Engineer: The target is ribonuclease HI: MTYLIANTDAACRGNPGESAIGILIRTSTGQVVKTVSRAIGRMTNNQAEYHAIISALEEASKLGAEELTLIADSELAVKQLTGRYRVKNPGLEPLYAKVKILESKFKKVTYRHVPRERNSDADGLANKAFKS

The starting antibody Fv is: VH: EVQLVESGGGLVQPGGSLRLSCAASGFTLSSYYMSWVRQAPGKGLEWVSLILLGGSTYYADSVKGRFIISRDNSKNTLYLQMNSLRAEDTAVYYCARNSVFDPLVVWGQGTTVTVSS VL: DIQLTQSPSFLSASVGDRVTITCRASQGDSFFAAWYQQKPGKAPKLLIYGADRLHSGVPSRFSGSGSGTEFKLTISSLQPEDFATYYCQQLYSYPSMTFGQGTRLEIK

Structure prediction before any mutation:
């Protein structure tokens, strides 16, 4: 797959709390090629959002994507990853660094923020992991 | 070959109901976001409704509470239930398959709904 | 609610001309913009998505651009088959997936 699009979200039961991630990956024609619904243990909301992004990058790389557009409803993560905000939090710095290493597997990675309602399927996938 | 075929349009009195169908072929309907769009005679395009993969639904304010989008995956068919119809609902109704970032890439030919006494 | 203003409403131009149609949204991200062409009696056809990505099969004379909440469709050298009505759409948020009012492009 040359160009893929990932929607990512995280769900947390408290901050910090038990957390899960949801990932939806589609082709440019809108066809679903991968979903992920996975519990990831106890962490903060922002850490969980970064884990969703990391997992999306890993899955897109396994699918052979050369370009990825990653869509998230975490304004903080998108602004940090696009260079608009600095990452100073010690709990986030290693996750940010891992995202930047994973980006090197692609010719291009783009991050876009959307309102929560536009990310409902990823949210549903994250919450589904709590019900297993 | 990917196709969408709308049916169920017709003449209906104000306050009436009508159910539109959209038969999909050449793809699995439940693998895509799907929309209804309408166009009144001589007017522009108006988005009407959207259904997501997980079943979440969204509506334009002009139809919210009166129209219901749904799908039957076993029949590979999208529906629009239209209740409490008004003269301003008169239009050609298109079903469409959304692409990524949700633009409408596959369109049916439309079915005409006329609401008139 | 996201307001979407498309201009001009009507454009008369000659074959070979460069034409530009503009949409401005009251809020959102022009990355989630699309452009459609519609001929009389036909369903619309997607031209541009993601602000600047050309849909498969669309001639390269069509291009899109966007910045902030403003996005544009450009036809670099107008052809006879390009006379149609053009619509923009913003797709940033639900339920505000609104279309512009349309631009009717006619031959001069």

Where does it sit?

Analyst: It covers a sheet face bearing Tyr3, Ile5, Thr69, Ile71 and Arg112, the loop from Thr27 to Val32, and a helical stretch from Glu117 to Leu125. Antibody residues carry HC (heavy chain) or LC (light chain), numbered sequentially along each; unprefixed residues are the target's. All structures and binding effects here are computed, not measured, and may be mistaken.

Engineer: True or false: HC Y32K with LC F32D would cost binding.

Analyst: True, a large loss is predicted. In the parent sequence, HC Tyr32 packs against Gly30 and Gln31, and LC Phe32 against Arg112, Val114 and Arg118. Charges probably replace those rings poorly, but the variant has no reliable pose to inspect.

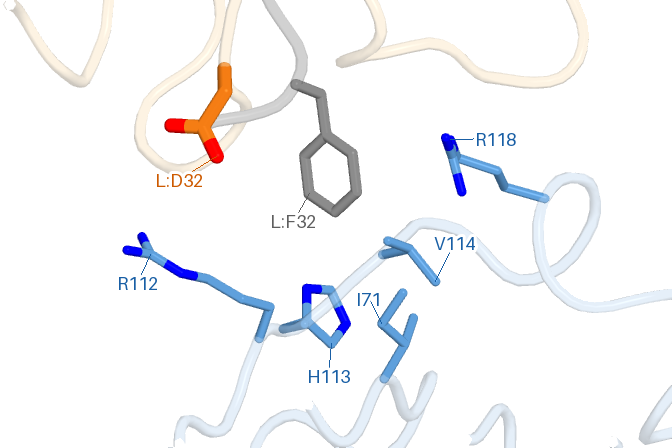
LC F32D overlaid on the parent pose near Arg112, Val114 and Arg118, with the old side chain gray, the new orange and the target blue. These views use one predicted model apiece and draw its polar contacts as dashes; a bond that most other predictions lack is treated as absent in the text.

Engineer: Is HC S99D with LC Y94L tolerated?

Analyst: No, predicted affinity falls sharply. HC Ser99 hydrogen-bonds to the Ser28 backbone, and LC Tyr94 lies against Glu117 and Arg118. The variant's placement is too uncertain to show which change matters.

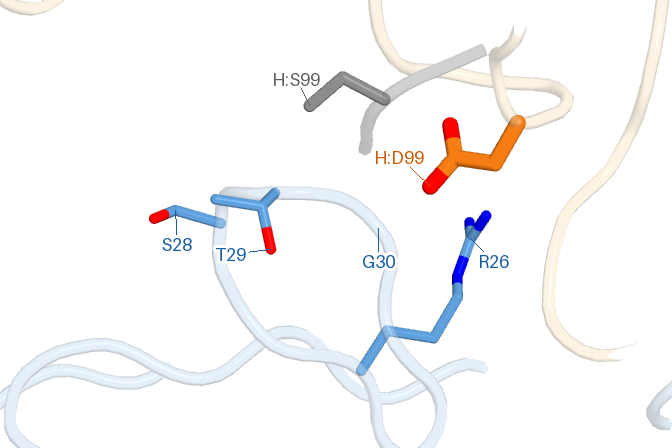
HC S99D overlaid on the parent pose near Arg26, Ser28 and Thr29.

Engineer: What is your verdict on HC S31N: help, hindrance or neither?

Analyst: Neither, by prediction. Both serine and asparagine only graze the loop around Gly30 and Val32.

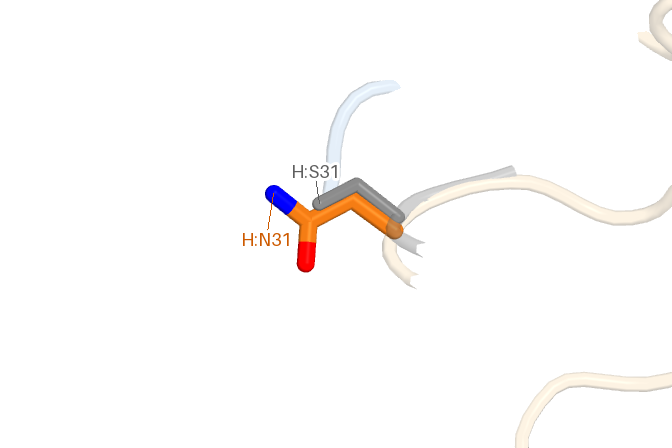
HC S31N, with no target residue close enough to draw.

Engineer: Should HC V100A be avoided?

Analyst: No, it boosts predicted binding. Alanine keeps valine's packing on Ile5 and Ser28 and adds a backbone-to-backbone hydrogen bond with Ser28, while HC Ser99 loses its own. HC Phe101 also reaches Tyr3, and LC Phe32 reaches Ile71. The smaller side chain probably lets CDR-H3 settle closer. This becomes the parent sequence.

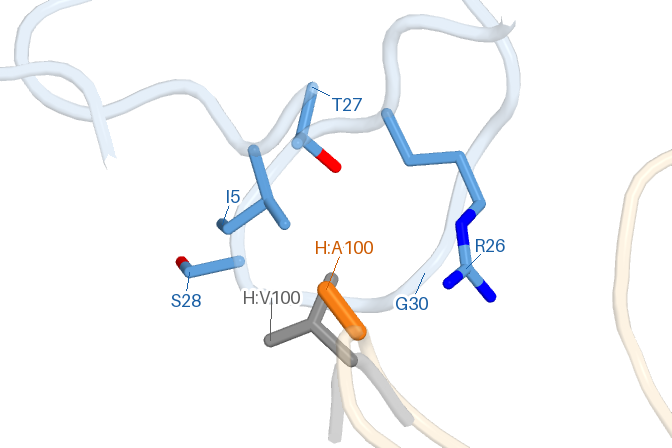
HC V100A beside Ile5, Arg26 and Ser28.

Engineer: True or false: HC D102A with LC Y49I would weaken binding.

Analyst: True, and severely in the model. HC Asp102's salt bridges to Arg26 and Arg118 vanish, as does HC Ala100's bond to Ser28. Framework position LC 49 only brushes Ser28 either way, so the missing charge is the likelier cause, though it isn't isolated.

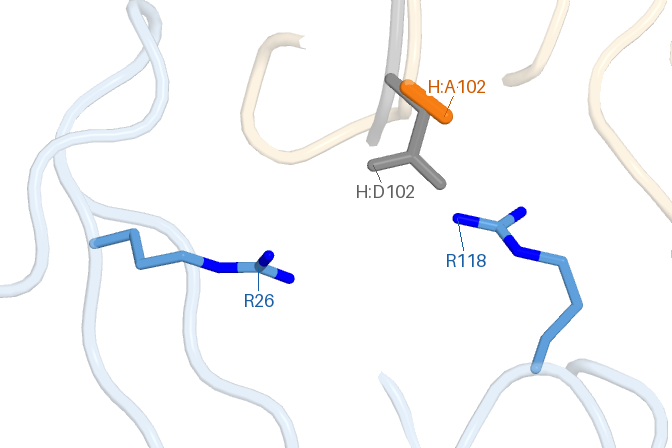
HC D102A beside Arg26 and Arg118.

Engineer: Does affinity survive LC L91Y with LC Y92W?

Analyst: Not fully; it is expected to drop. LC 91 keeps its backbone bond to Arg118. Tryptophan at LC 92 stays on Pro115 and bonds to the His113 backbone, but gives up tyrosine's Val114 packing and backbone bond to Arg118. The extra bulk may fit poorly.

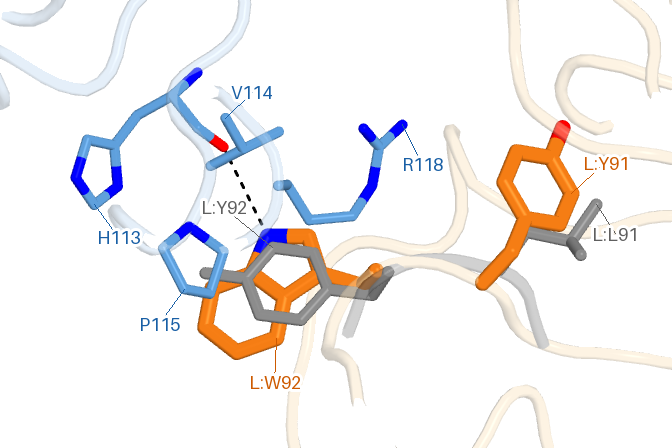
LC L91Y and LC Y92W near His113, Val114, Pro115 and Arg118.

Engineer: Do HC Y32W and LC F32L help, hinder or neither?

Analyst: They greatly hinder predicted binding. The tryptophan adds contact with Thr29, but the leucine keeps only Arg112, abandoning Ile71, Val114 and Arg118. That suggests this patch needs a broad ring, although both changes could contribute.

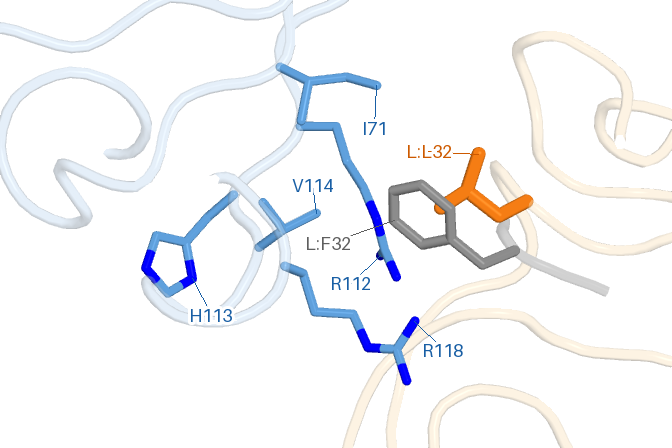
LC F32L near Ile71, Arg112, Val114 and Arg118.

Engineer: Should I avoid HC Y33R with HC S99G?

Analyst: Not necessarily; the pair is predicted to be neutral. Arginine replaces tyrosine's packing and hydrogen bond with a salt bridge to Asp121, but sits near the like charges of Arg26 and Arg118. Glycine loses serine's Thr29 packing. Gains and losses may cancel, and the parent sequence stays.

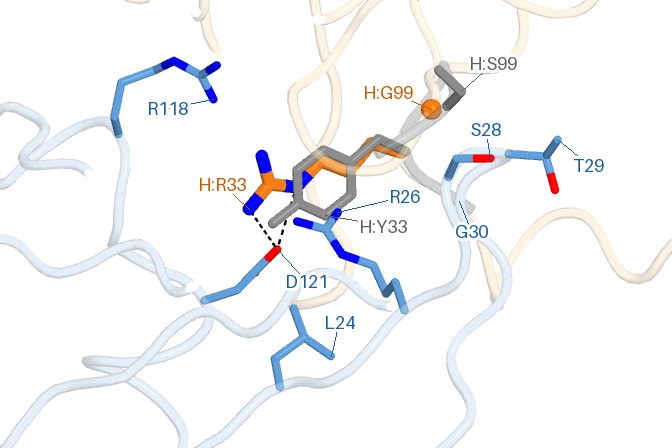
HC Y33R and HC S99G near Arg26, Thr29, Arg118 and Asp121.

Engineer: True or false: LC F31W would cost some binding.

Analyst: True, the model loses binding. Tryptophan adds Ile71 to the Thr69 and Arg112 contacts, but HC Ala100 loses its hold on Ser28 and HC Phe101 leaves Tyr3. The larger ring seems to displace CDR-H3.

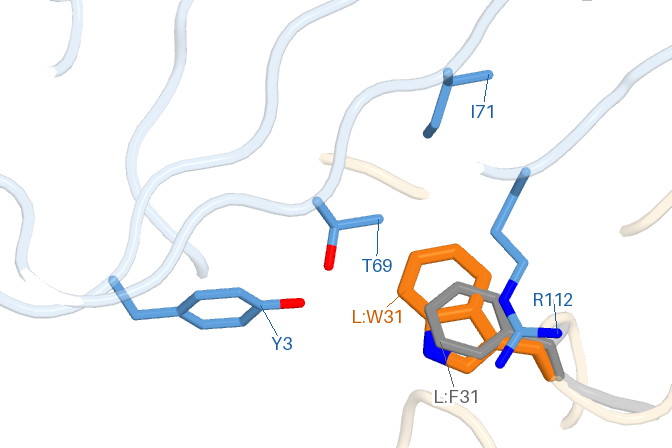
LC F31W near Tyr3, Thr69, Ile71 and Arg112.

Engineer: Is HC S31N with HC G54L tolerated?

Analyst: Yes, and predicted affinity even improves. Leucine keeps glycine's backbone bond to Asp121 and adds packing on Asp121, Gly124 and Leu125, covering helix surface that glycine cannot. HC Asn31 still only skims the target and was neutral alone, so leucine probably supplies the gain. Both enter the parent sequence.

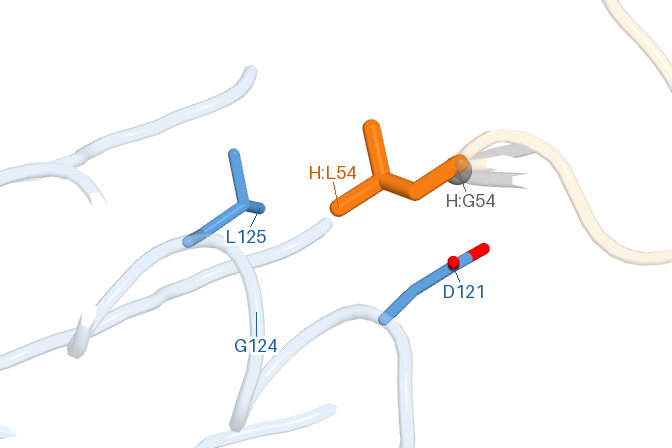
HC G54L against Asp121, Gly124 and Leu125.

Engineer: Your verdict on HC V105N with LC L91S?

Analyst: A predicted help. Valine had no steady contact, whereas asparagine's amide bonds to the Thr29 backbone. LC Ser91 keeps the backbone bond to Arg118. HC Asn31 gains a backbone bond with Val32, though HC Asp102 loses its Arg26 bridge. Neither substitution can be credited alone, and both carry forward.

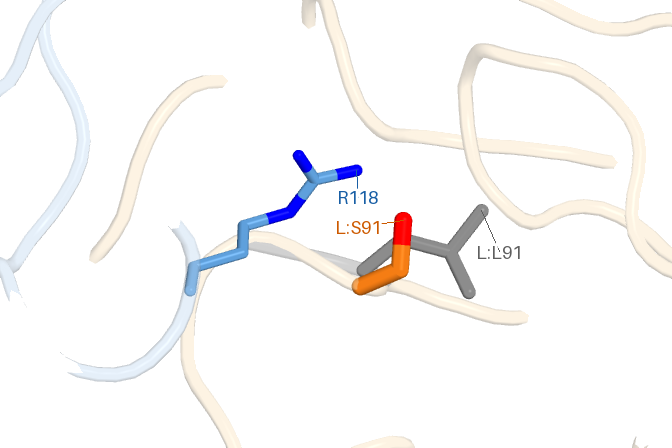
LC L91S beside Arg118.

Engineer: Is HC S99R one to avoid?

Analyst: Yes, computed binding drops. Serine now only skirts the loop, while arginine hydrogen-bonds to Ser28 and packs on it and Thr29. HC Phe101 loses Tyr3, however, so the new contacts may disturb the fit on the sheet.

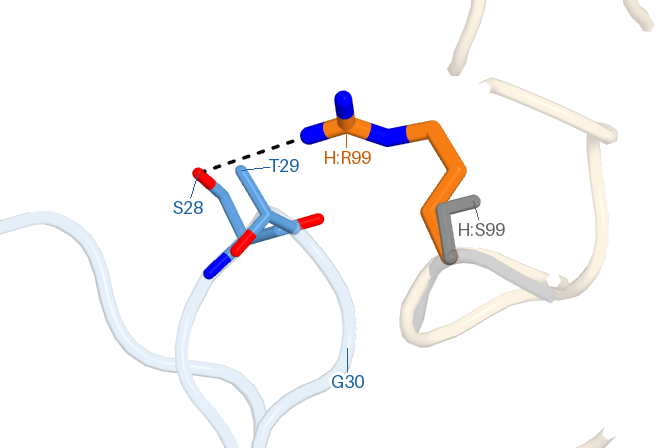
HC S99R near Ser28, Thr29 and Gly30.

Engineer: True or false: HC Y32Q with HC N105D would reduce binding.

Analyst: True, as modelled. Glutamine keeps Gly30 but loses the ring's packing on Thr29 and Gln31. Aspartate lacks asparagine's donor group, and the Thr29 backbone bond disappears. Either could loosen the grip on this loop.

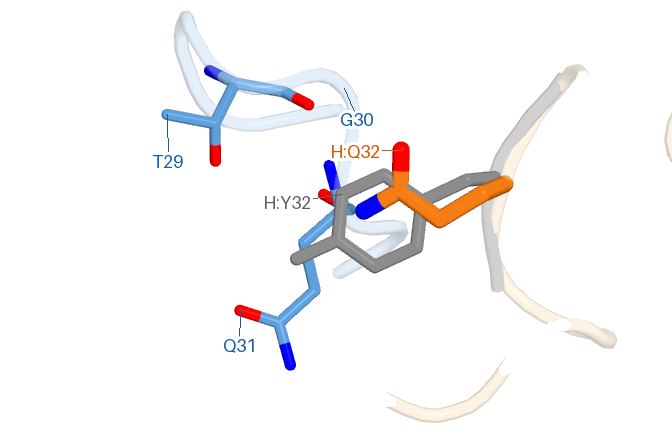
HC Y32Q near Thr29, Gly30 and Gln31.

Engineer: Can LC R53K with LC Y92E go in without losing affinity?

Analyst: No, a loss is predicted. Lysine still touches Tyr3 but lacks arginine's hydrogen bond to it and salt bridge to Glu67, so charge alone doesn't preserve them. Glutamate gives up tyrosine's packing on Val114 and Pro115, a nonpolar surface unlikely to suit it.

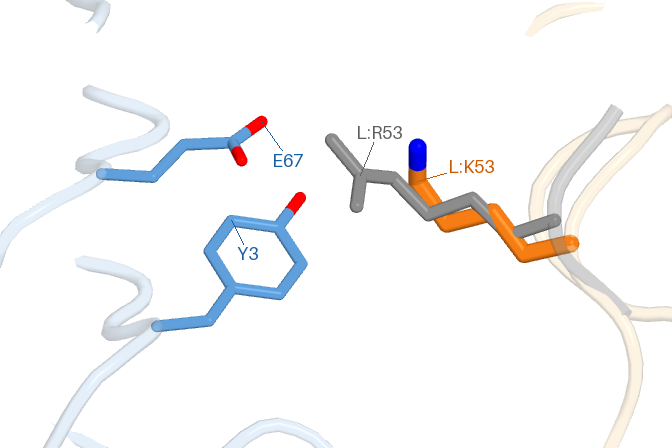
LC R53K near Tyr3 and Glu67.

Engineer: Is HC A100Y a help, a hindrance or neither?

Analyst: A major hindrance to predicted binding. Tyrosine reaches Tyr3 but forfeits the Ser28 backbone bond. HC Phe101 loses Tyr3, and LC Phe32 loses Ile71 and Arg112. Together with valine's result, this suggests there is little room here.

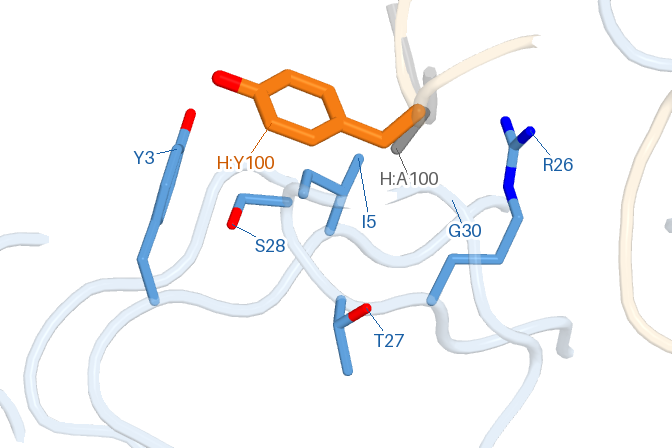
HC A100Y near Tyr3, Ile5, Arg26 and Ser28.

Engineer: Should HC N31D be avoided?

Analyst: Not necessarily; predicted binding is about level. The bond with Val32 runs between backbones, and aspartate keeps it. The parent sequence retains asparagine.

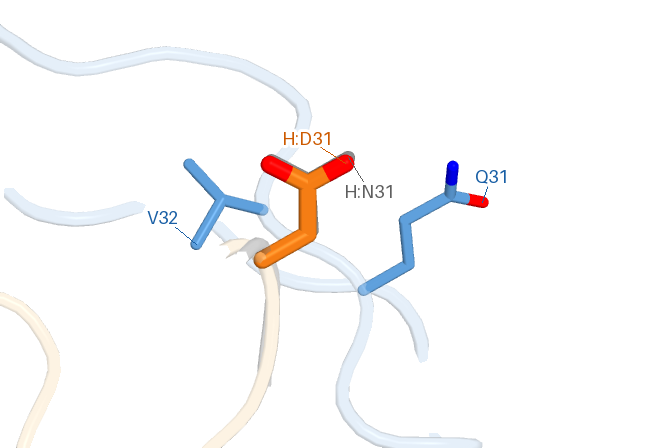
HC N31D beside Gln31 and Val32.

Engineer: True or false: HC Y33W with HC L52F would cost binding.

Analyst: True, predicted binding declines. Tryptophan keeps the Asp121 hydrogen bond and Arg26 contact but loses packing on Leu24 and Asp121. Phenylalanine at HC 52 shifts from Asp121 to Arg118 and Ser120, and HC Tyr58 loses its Ser120 bond. New bonds form elsewhere, but the larger rings may crowd the helix.

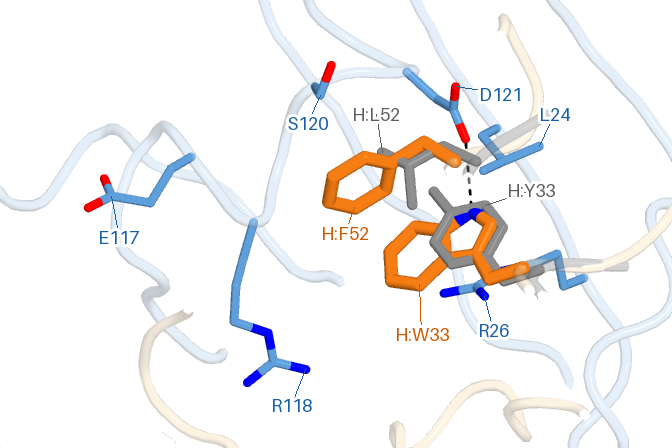
HC Y33W and HC L52F near Leu24, Arg26, Ser120 and Asp121.

Engineer: Which design comes out best?

Analyst: The one combining HC S31N, G54L, V100A and V105N with LC L91S. It is predicted to bind far better than the start, with a confidently modelled interface: VH: EVQLVESGGGLVQPGGSLRLSCAASGFTLSNYYMSWVRQAPGKGLEWVSLILLLGSTYYADSVKGRFIISRDNSKNTLYLQMNSLRAEDTAVYYCARNSAFDPLNVWGQGTTVTVSS VL: DIQLTQSPSFLSASVGDRVTITCRASQGDSFFAAWYQQKPGKAPKLLIYGADRLHSGVPSRFSGSGSGTEFKLTISSLQPEDFATYYCQQSYSYPSMTFGQGTRLEIK

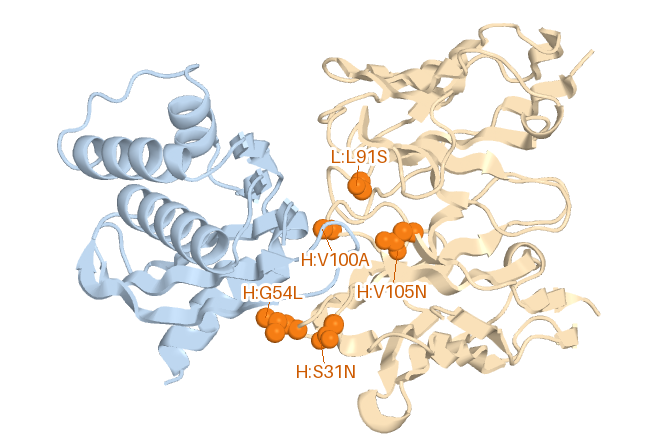
The final complex, with the target pale blue, the binder pale orange and the changed side chains as orange spheres.

Engineer: So what does this target want?

Analyst: The predictions favor a small residue at HC 100, letting its backbone meet Arg26 and Ser28 while HC Phe101 covers Tyr3 and Ile5. They also favor leucine at HC 54 against the helix and phenylalanine at LC 31. HC 31 accepts serine, asparagine or aspartate.

Less certainly, because the substitutions came in pairs, they favor phenylalanine at LC 32, tyrosines at HC 32, LC 92 and LC 94, and asparagine at HC 105 with serine at LC 91. The same caution applies to HC Asp102 facing Arg118 and LC Arg53 facing Glu67.

They discourage bulk at HC 100, arginine at HC 99, tryptophan at LC 31, and replacing the rings at HC 32, LC 32 or LC 92 with polar or charged groups. An added contact tends not to pay when it unseats CDR-H3.